Side-chain swaps in a minibinder against a bacterial MPN domain

The binder covered a largely hydrophobic surface on a bacterial MPN domain-containing protein, made up of helical segments and neighboring loops, with charged side chains along its edges. The binder, 65 residues long, laid two helices across this surface. All structures and effects on binding described here are computed estimates, and none was measured.

Target sequence: MLQQAHVQYIIGILQKLKMYALKLRPEDLEIMYAHAADEFPNESCGIILGKQNEPEKSEIRRLTNIQHQLNKLYPDLYQRDADTGYFADPKELISVFKDAASNGLEVIGFYHSHPNHEAYWSKEDHKAAMWAGTDEPSFPGAFHVVISVYDGVVKGAAMFRWDPDSKSFTESSIE

Starting binder sequence: RKKEIIEEFESFIKRLVKDNLRYAFSIASRYPPKKFKFEIKYFIDVLLEEIEEEYSEFLKKLFNQ

The predicted pose of the binder on its target:
Amino acid sequence: MLQQAHVQYIIGILQKLKMYALKLRPEDLEIMYAHAADEFPNESCGIILGKQNEPEKSEIRRLTNIQHQLNKLYPDLYQRDADTGYFADPKELISVFKDAASNGLEVIGFYHSHPNHEAYWSKEDHKAAMWAGTDEPSFPGAFHVVISVYDGVVKGAAMFRWDPDSKSFTESSIE
Amino acid sequence: RKKEIIEEFESFIKRLVKDNLRYAFSIASRYPPKKFKFEIKYFIDVLLEEIEEEYSEFLKKLFNQ
Repeated sequence: MLQQAHVQYIIGILQKLKMYALKLRPEDLEIMYAHAADEFPNESCGIILGKQNEPEKSEIRRLTNIQHQLNKLYPDLYQRDADTGYFADPKELISVFKDAASNGLEVIGFYHSHPNHEAYWSKEDHKAAMWAGTDEPSFPGAFHVVISVYDGVVKGAAMFRWDPDSKSFTESSIE
Repeated sequence: RKKEIIEEFESFIKRLVKDNLRYAFSIASRYPPKKFKFEIKYFIDVLLEEIEEEYSEFLKKLFNQ
């Protein structure tokens, strides 16, 4: 006879996997892809708000990449323009987090584009996701969408999630 | 009730500060100290302005409700 504690442990793992298997709607992908194409050759970025187990509640929040403005204002610090880096407007970012807190929404994901590069998880992407240089991510339940754009045309995308067992971000299916 | 309004504000501010700091420090961690410090200060200055506005709205709710 299988032990009841073993069955409950397995059920718990499956429920956790269901939580992390939330899929983006085609409408959500369209918004992110249009944003990436519109901003080419500059990097685009944004936040995905939603609720666990309620995929129809997802909201895509585009953010303005202000790296160009920082490059102009502080060329010593921001020597590269917005085509090789991004810095989301803090006012917009804070507004998104405020809306999440006010409306009981979660930050369930982030996205950004790679102009003229493939959709891969870079060392810079890893650093950007990790809490203050520790071995813990800032948003461990969030998924990250990286969008590849060549010549203003989206070529593909990949989704990455934190795996606490391997202590790394692993690729998962967008579909 | 005043207690409920105060507790809601406390919960809201704790989450707002936590989420924003977690994002800001992780993003800035990509960079060497000079750029890191600049990005953190820029982000914190904007966050503080927003917190002051939220506190002002909280006081209106607390004493006008």

Each round applied one or two swaps to the working design, the best binder up to that point, and was compared with it.

Round 1. V46F, in the binder's second helix, was predicted to weaken binding greatly. Valine had rested against target P90, K91 and I94, whereas phenylalanine lost I94, and binder R30 lost its hydrogen bond to the backbone of target Y86. The ring was probably too large for this close helix-to-helix contact, and V46 was kept.

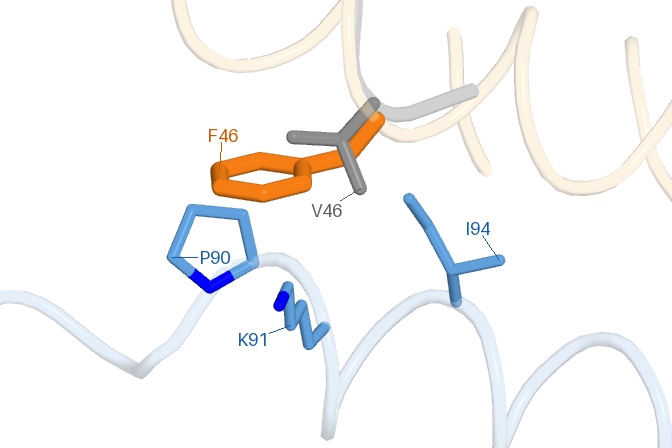
V46F near target P90, K91 and I94, with the old binder laid onto the new pose; in close-ups the old side chain is gray, the new one orange and target residues blue. Dashes in these pictures mark polar contacts in a single prediction; some don't hold up in repeat predictions, and the text doesn't count them.

Round 2. N20S, in the first helix, was predicted to strengthen binding. Asparagine had pressed against target I94 and F97, which serine only grazed. The gain may have come from removing a polar amide from a hydrophobic patch, where it would shed water without finding a hydrogen-bonding partner. This variant became the working design.

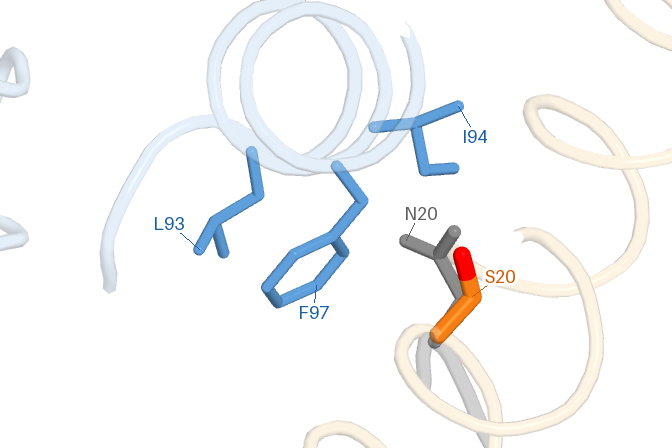
N20S beside target L93, I94 and F97.

Round 3. E39M, in the second helix, was computed to be unfavorable. Glutamate had hydrogen-bonded to target Y78 and lain against both Y78 and F87; methionine kept only F87. Binder I27 also shifted from target F87 and A128 to Y86. The tyrosine hydroxyl appeared to need a polar partner, and the swap was dropped.

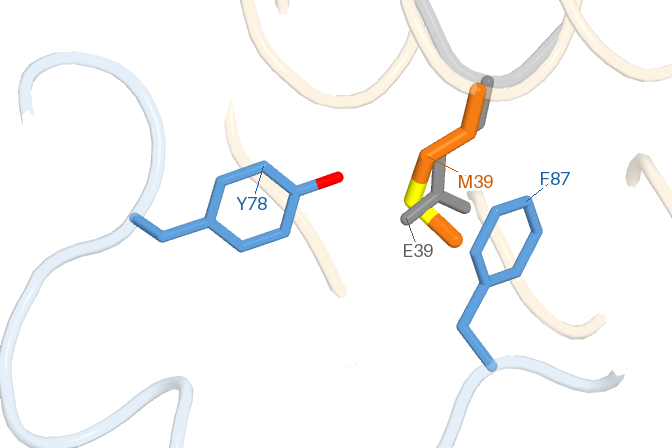
E39M with target Y78 and F87.

Round 4. The pair D19P and E50Y was predicted to be strongly damaging. Binder P19 still touched target F97 and F139, but proline lacks the backbone NH that a helix needs. Binder Y50 stayed against target I94 and K98 but lost the glutamate's salt bridge to K98. Either defect could have mattered, and neither swap was retained.

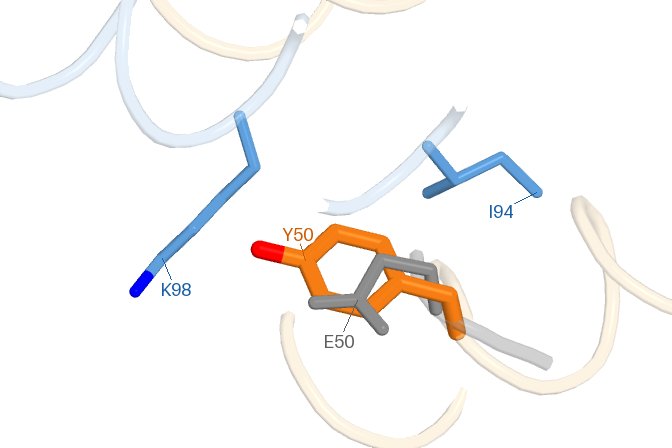
E50Y facing target I94 and K98.

Round 5. F25L with K35Y was predicted to impair binding severely. In the first helix, leucine kept target W131 but lost A132. In the second, tyrosine lost the lysine's contact with target Y78 and its hydrogen bond to the backbone of L77. With both target loops affected, the cause could not be assigned, and the pair was discarded.

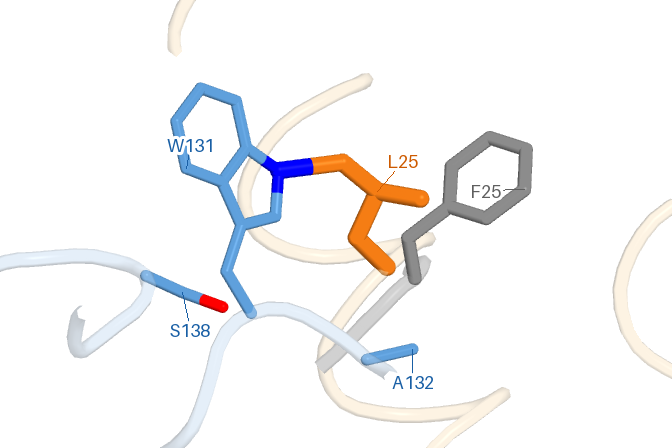
F25L near target W131, A132 and S138.

Round 6. F12I and R22N, both in the first helix, were predicted to be tolerated, with no clear gain. Isoleucine kept target A101 and S102 but lost K98. Asparagine remained against target W131 and F139, and its backbone still hydrogen-bonded to S138, a bond that needs no particular side chain. The working design was unchanged.

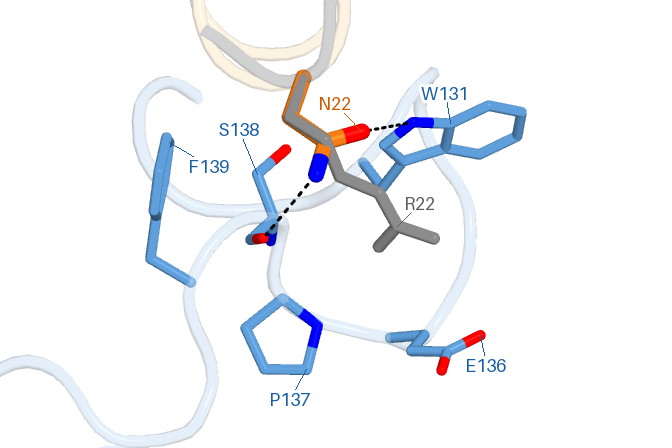
R22N beside target W131 and the E136 to F139 segment.

Round 7. Combining Y23Q and F43A was computed to be highly unfavorable. No reliable binding arrangement emerged, so new contacts could not be read. Binder Y23 had lain among target L93, F97, F110 and F139, and binder F43 against F87, P90 and L93. Removing both rings probably stripped the hydrophobic center of the interface, and both residues were kept.

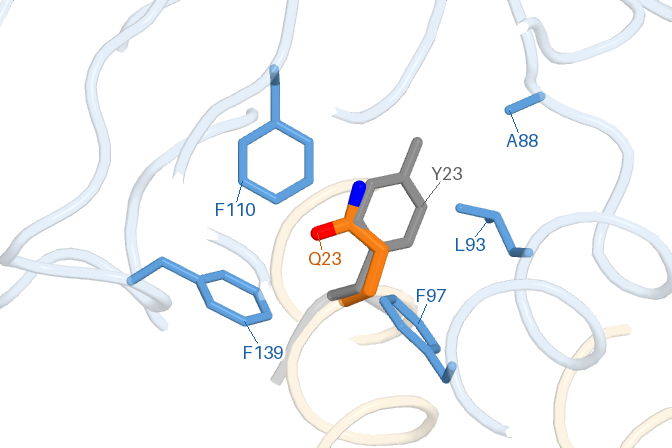
Y23Q with target A88, L93, F97, F110 and F139.

Round 8. R22M and S26Y, in the first helix, were predicted to weaken binding sharply. Methionine kept the arginine's neighbors but not its backbone hydrogen bond to target S138. Tyrosine reached target A128, A129 and H144, trading the serine's hydrogen bond to the A128 backbone for one to H144. Binder F25, I27 and S29 lost contacts, suggesting that added bulk had displaced the helix. The pair was rejected.

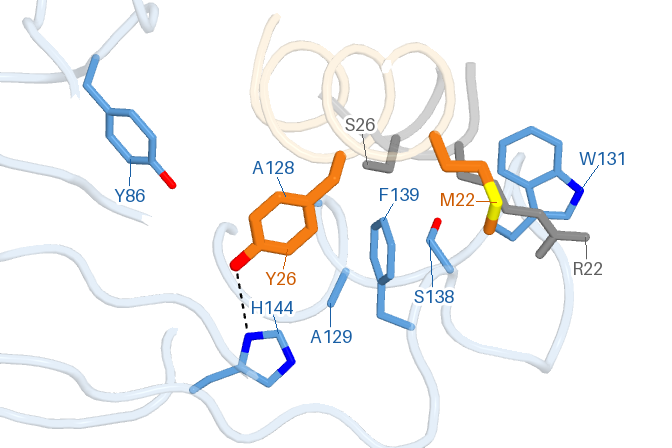
S26Y and R22M among target Y86, A128, A129, W131, S138, F139 and H144.

Round 9. Y23F with F43D was predicted to be severely damaging, and the binder's placement was again uncertain. Y23F removed only a hydroxyl, whereas F43D put a charge where a ring had met target F87, P90 and L93. The aspartate was the likelier cause on chemical grounds, though it was not tested alone. Neither swap was kept.

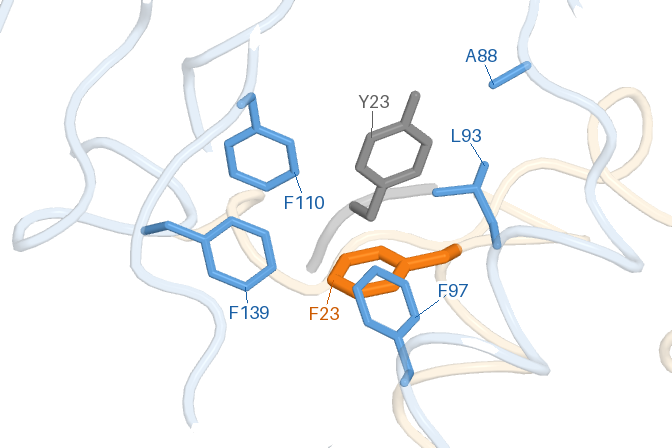
Y23F near target A88, L93, F97, F110 and F139, with the variant laid onto the earlier design's pose.

Round 10. F12W and D19A together were predicted to impair binding. Tryptophan kept target K98, A101 and S102 and added a hydrogen bond to S102, while alanine kept F97 but no longer reached F139. Binder R15 and K35 lost their hydrogen bonds to the backbones of target L105 and L77, although they found other partners. The new bonds apparently did not offset the losses, and the pair was set aside.

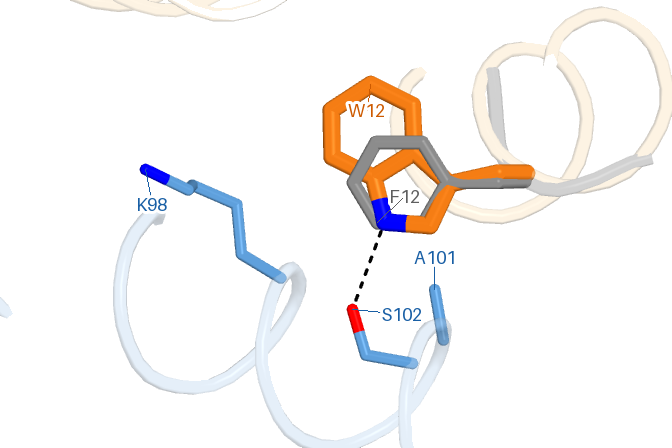
F12W against target K98, A101 and S102.

Round 11. A28Y with E39S was predicted to improve binding. Binder A28, in the first helix, had made no lasting target contact, whereas tyrosine lay against target F87, as binder Y31 now did too. Serine preserved the hydrogen bond to target Y78, and binder S26 gained one to S138. A smaller polar residue at 39 may have left room for aromatic packing around F87, but the contributions were not separated. Both swaps entered the working design.

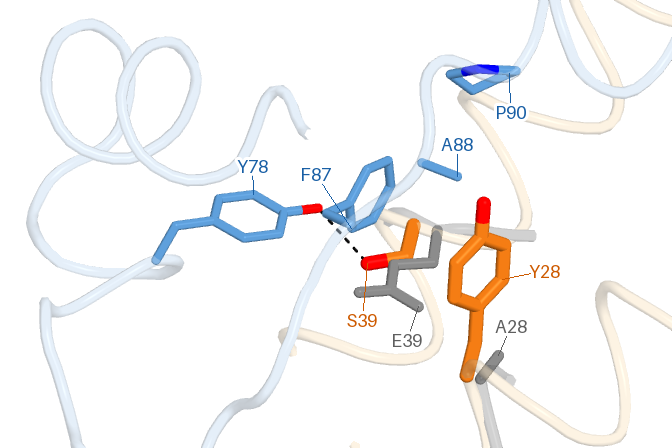
E39S and A28Y with target Y78, F87, A88 and P90.

Round 12. R30K and E54W were computed to be strongly unfavorable. Arginine, at the end of the first helix, had hydrogen-bonded to the backbone of target Y86 and lain along K127 and A128; lysine lost that bond and only brushed E124 and A128. Tryptophan still touched target K98 but could not form the glutamate's salt bridge. Each swap thus removed a polar anchor, and both were dropped.

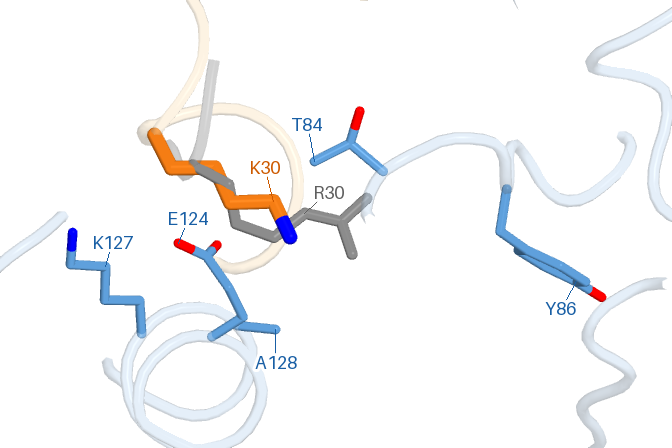
R30K near target T84, Y86, E124, K127 and A128.

Round 13. A large loss of binding was predicted for F12Q with S20W. Glutamine retained only target S102. Tryptophan spread over target P90, L93, I94 and F97, but binder F43 lost its contact with I94. The indole may have crowded an already occupied region, which would fit the preference for a small residue in round 2. The working design stood.

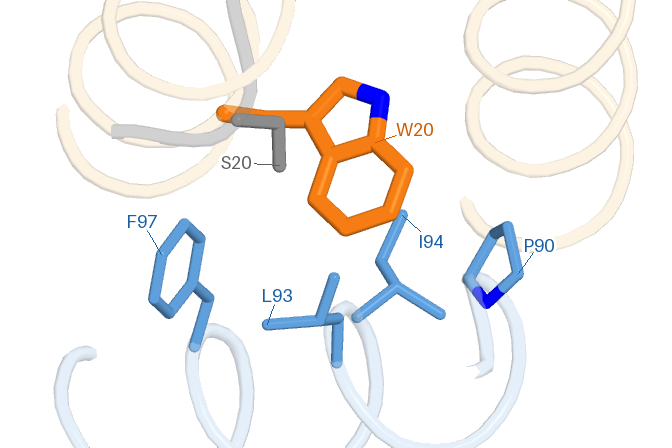
S20W over target P90, L93, I94 and F97.

Round 14. Y31R with E54Q was predicted to weaken binding. In the loop between the binder's helices, arginine lost the tyrosine's contact with target F87 and found no stable replacement, while neighboring R30 lost its hydrogen bond to the target Y86 backbone. Neutral glutamine gave up the salt bridge to target K98. Lost packing and lost charge pairing were both plausible causes, and neither swap was adopted.

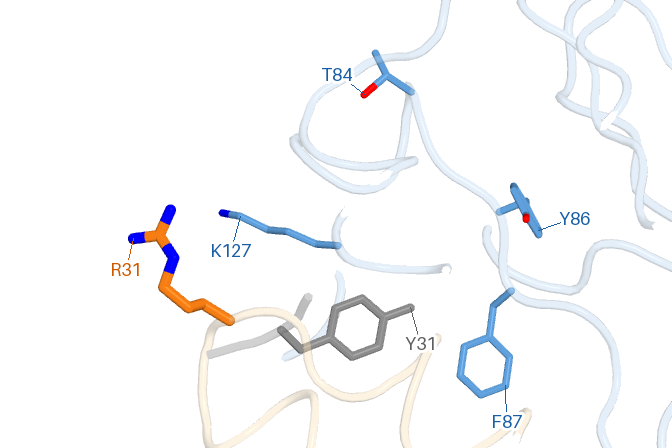
Y31R near target T84, Y86, F87 and K127.

Round 15. L16F, in the first helix, was predicted to leave binding essentially unchanged. Phenylalanine kept the leucine's contacts with target F97 and K98 and added I94. The site seemed to accept a larger hydrophobic residue without rewarding it, so L16 remained.

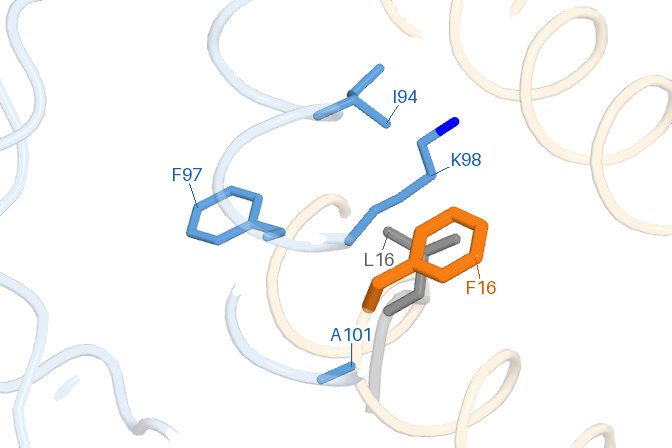
L16F with target I94, F97, K98 and A101.

Round 16. L16R with F25L was predicted to be highly damaging. Arginine lost target F97 and placed a positive charge beside K98, and binder F12 came away from target K98, A101 and S102. Binder L25 still touched target W131. Charge repulsion could have lifted this end of the helix, but F25L had also been part of the large predicted loss in round 5. Both swaps were discarded.

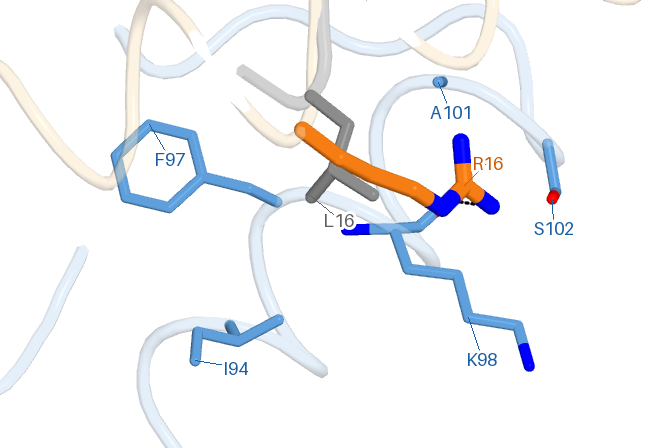
L16R beside target I94, F97, K98, A101 and S102.

Round 17. The pair L21M and F38M was computed to be neutral. Either residue at binder position 21 only skimmed target W131. At position 38, in the second helix, methionine kept the phenylalanine's contacts with target Y74, L77 and Y78, suggesting that a flexible hydrophobic chain could stand in for the ring. The swaps were not carried forward.

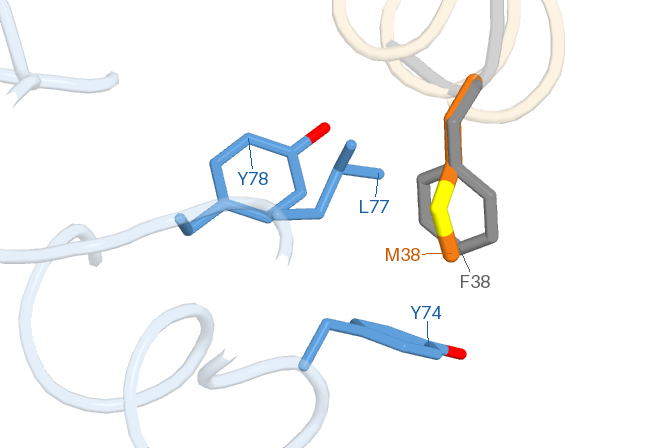
F38M against target Y74, L77 and Y78.

Round 18. Y23I with F25V was predicted to impair binding greatly. Isoleucine kept target L93, F97 and F139 but fell short of F110, while valine still touched W131. These shorter, beta-branched residues probably filled their sites less well than the rings, and they also suit a helix less well. Y23 and F25 were retained.

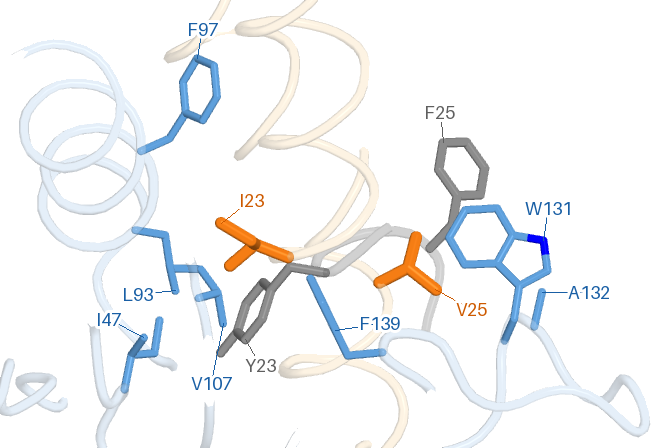
Y23I and F25V among target I47, L93, F97, V107, W131, A132 and F139.

Round 19. F12K was predicted to be tolerated, with binding about the same. Lysine replaced the ring's packing on target K98, A101 and S102 with a hydrogen bond to S102. This edge position apparently did not depend on hydrophobic contact. Without a gain, F12 was kept.

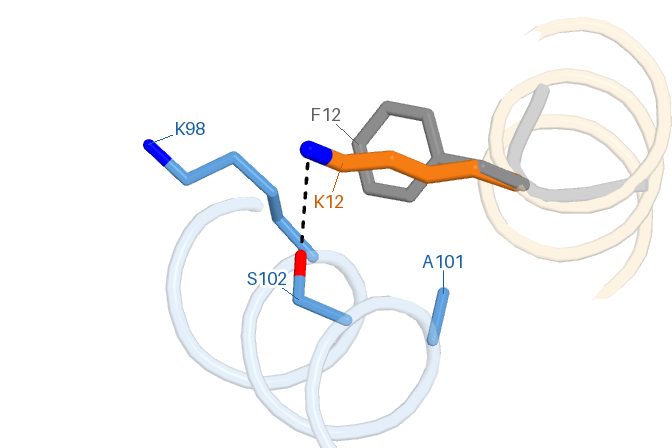
F12K near target K98, A101 and S102.

The best design overall was that of round 11, carrying N20S, A28Y and E39S. It was predicted to bind far more strongly than the starting binder, and its interface was modelled with confidence.

Final binder sequence: RKKEIIEEFESFIKRLVKDSLRYAFSIYSRYPPKKFKFSIKYFIDVLLEEIEEEYSEFLKKLFNQ

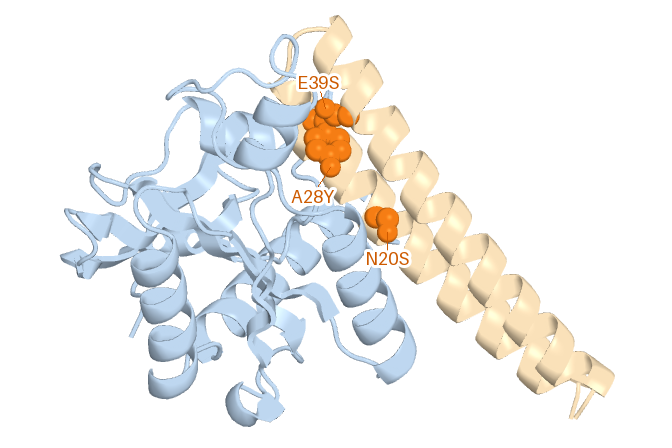
The final complex, with the target in pale blue, the binder in pale orange and the side chains that differ from the start as orange spheres.

Taken together, the predictions favored a hydrophobic center, with binder Y23 and F43 covering target P90, L93, I94, F97, F110 and F139. They also favored rings at binder 28 and 31 against target F87, and at 25 against W131. Small residues were preferred at binder 20, 26 and 46, where the helices approached the target closely. Binder 16 accepted leucine or phenylalanine and 38 phenylalanine or methionine, while 12 and 22 allowed some variation.

Around this center, the predictions favored specific polar partners: a hydrogen-bonding residue at binder 39 for target Y78, arginine at 30 for the Y86 backbone, and glutamates at 50 and 54 for K98. They argued against bulk at the tight positions, proline within the first helix, charge at 16 or 43, and shrinking the central rings, and added contacts alone did not signal improvement. Apart from the findings at positions 12, 16, 20, 39 and 46, these preferences rested wholly on paired swaps and are correspondingly less certain.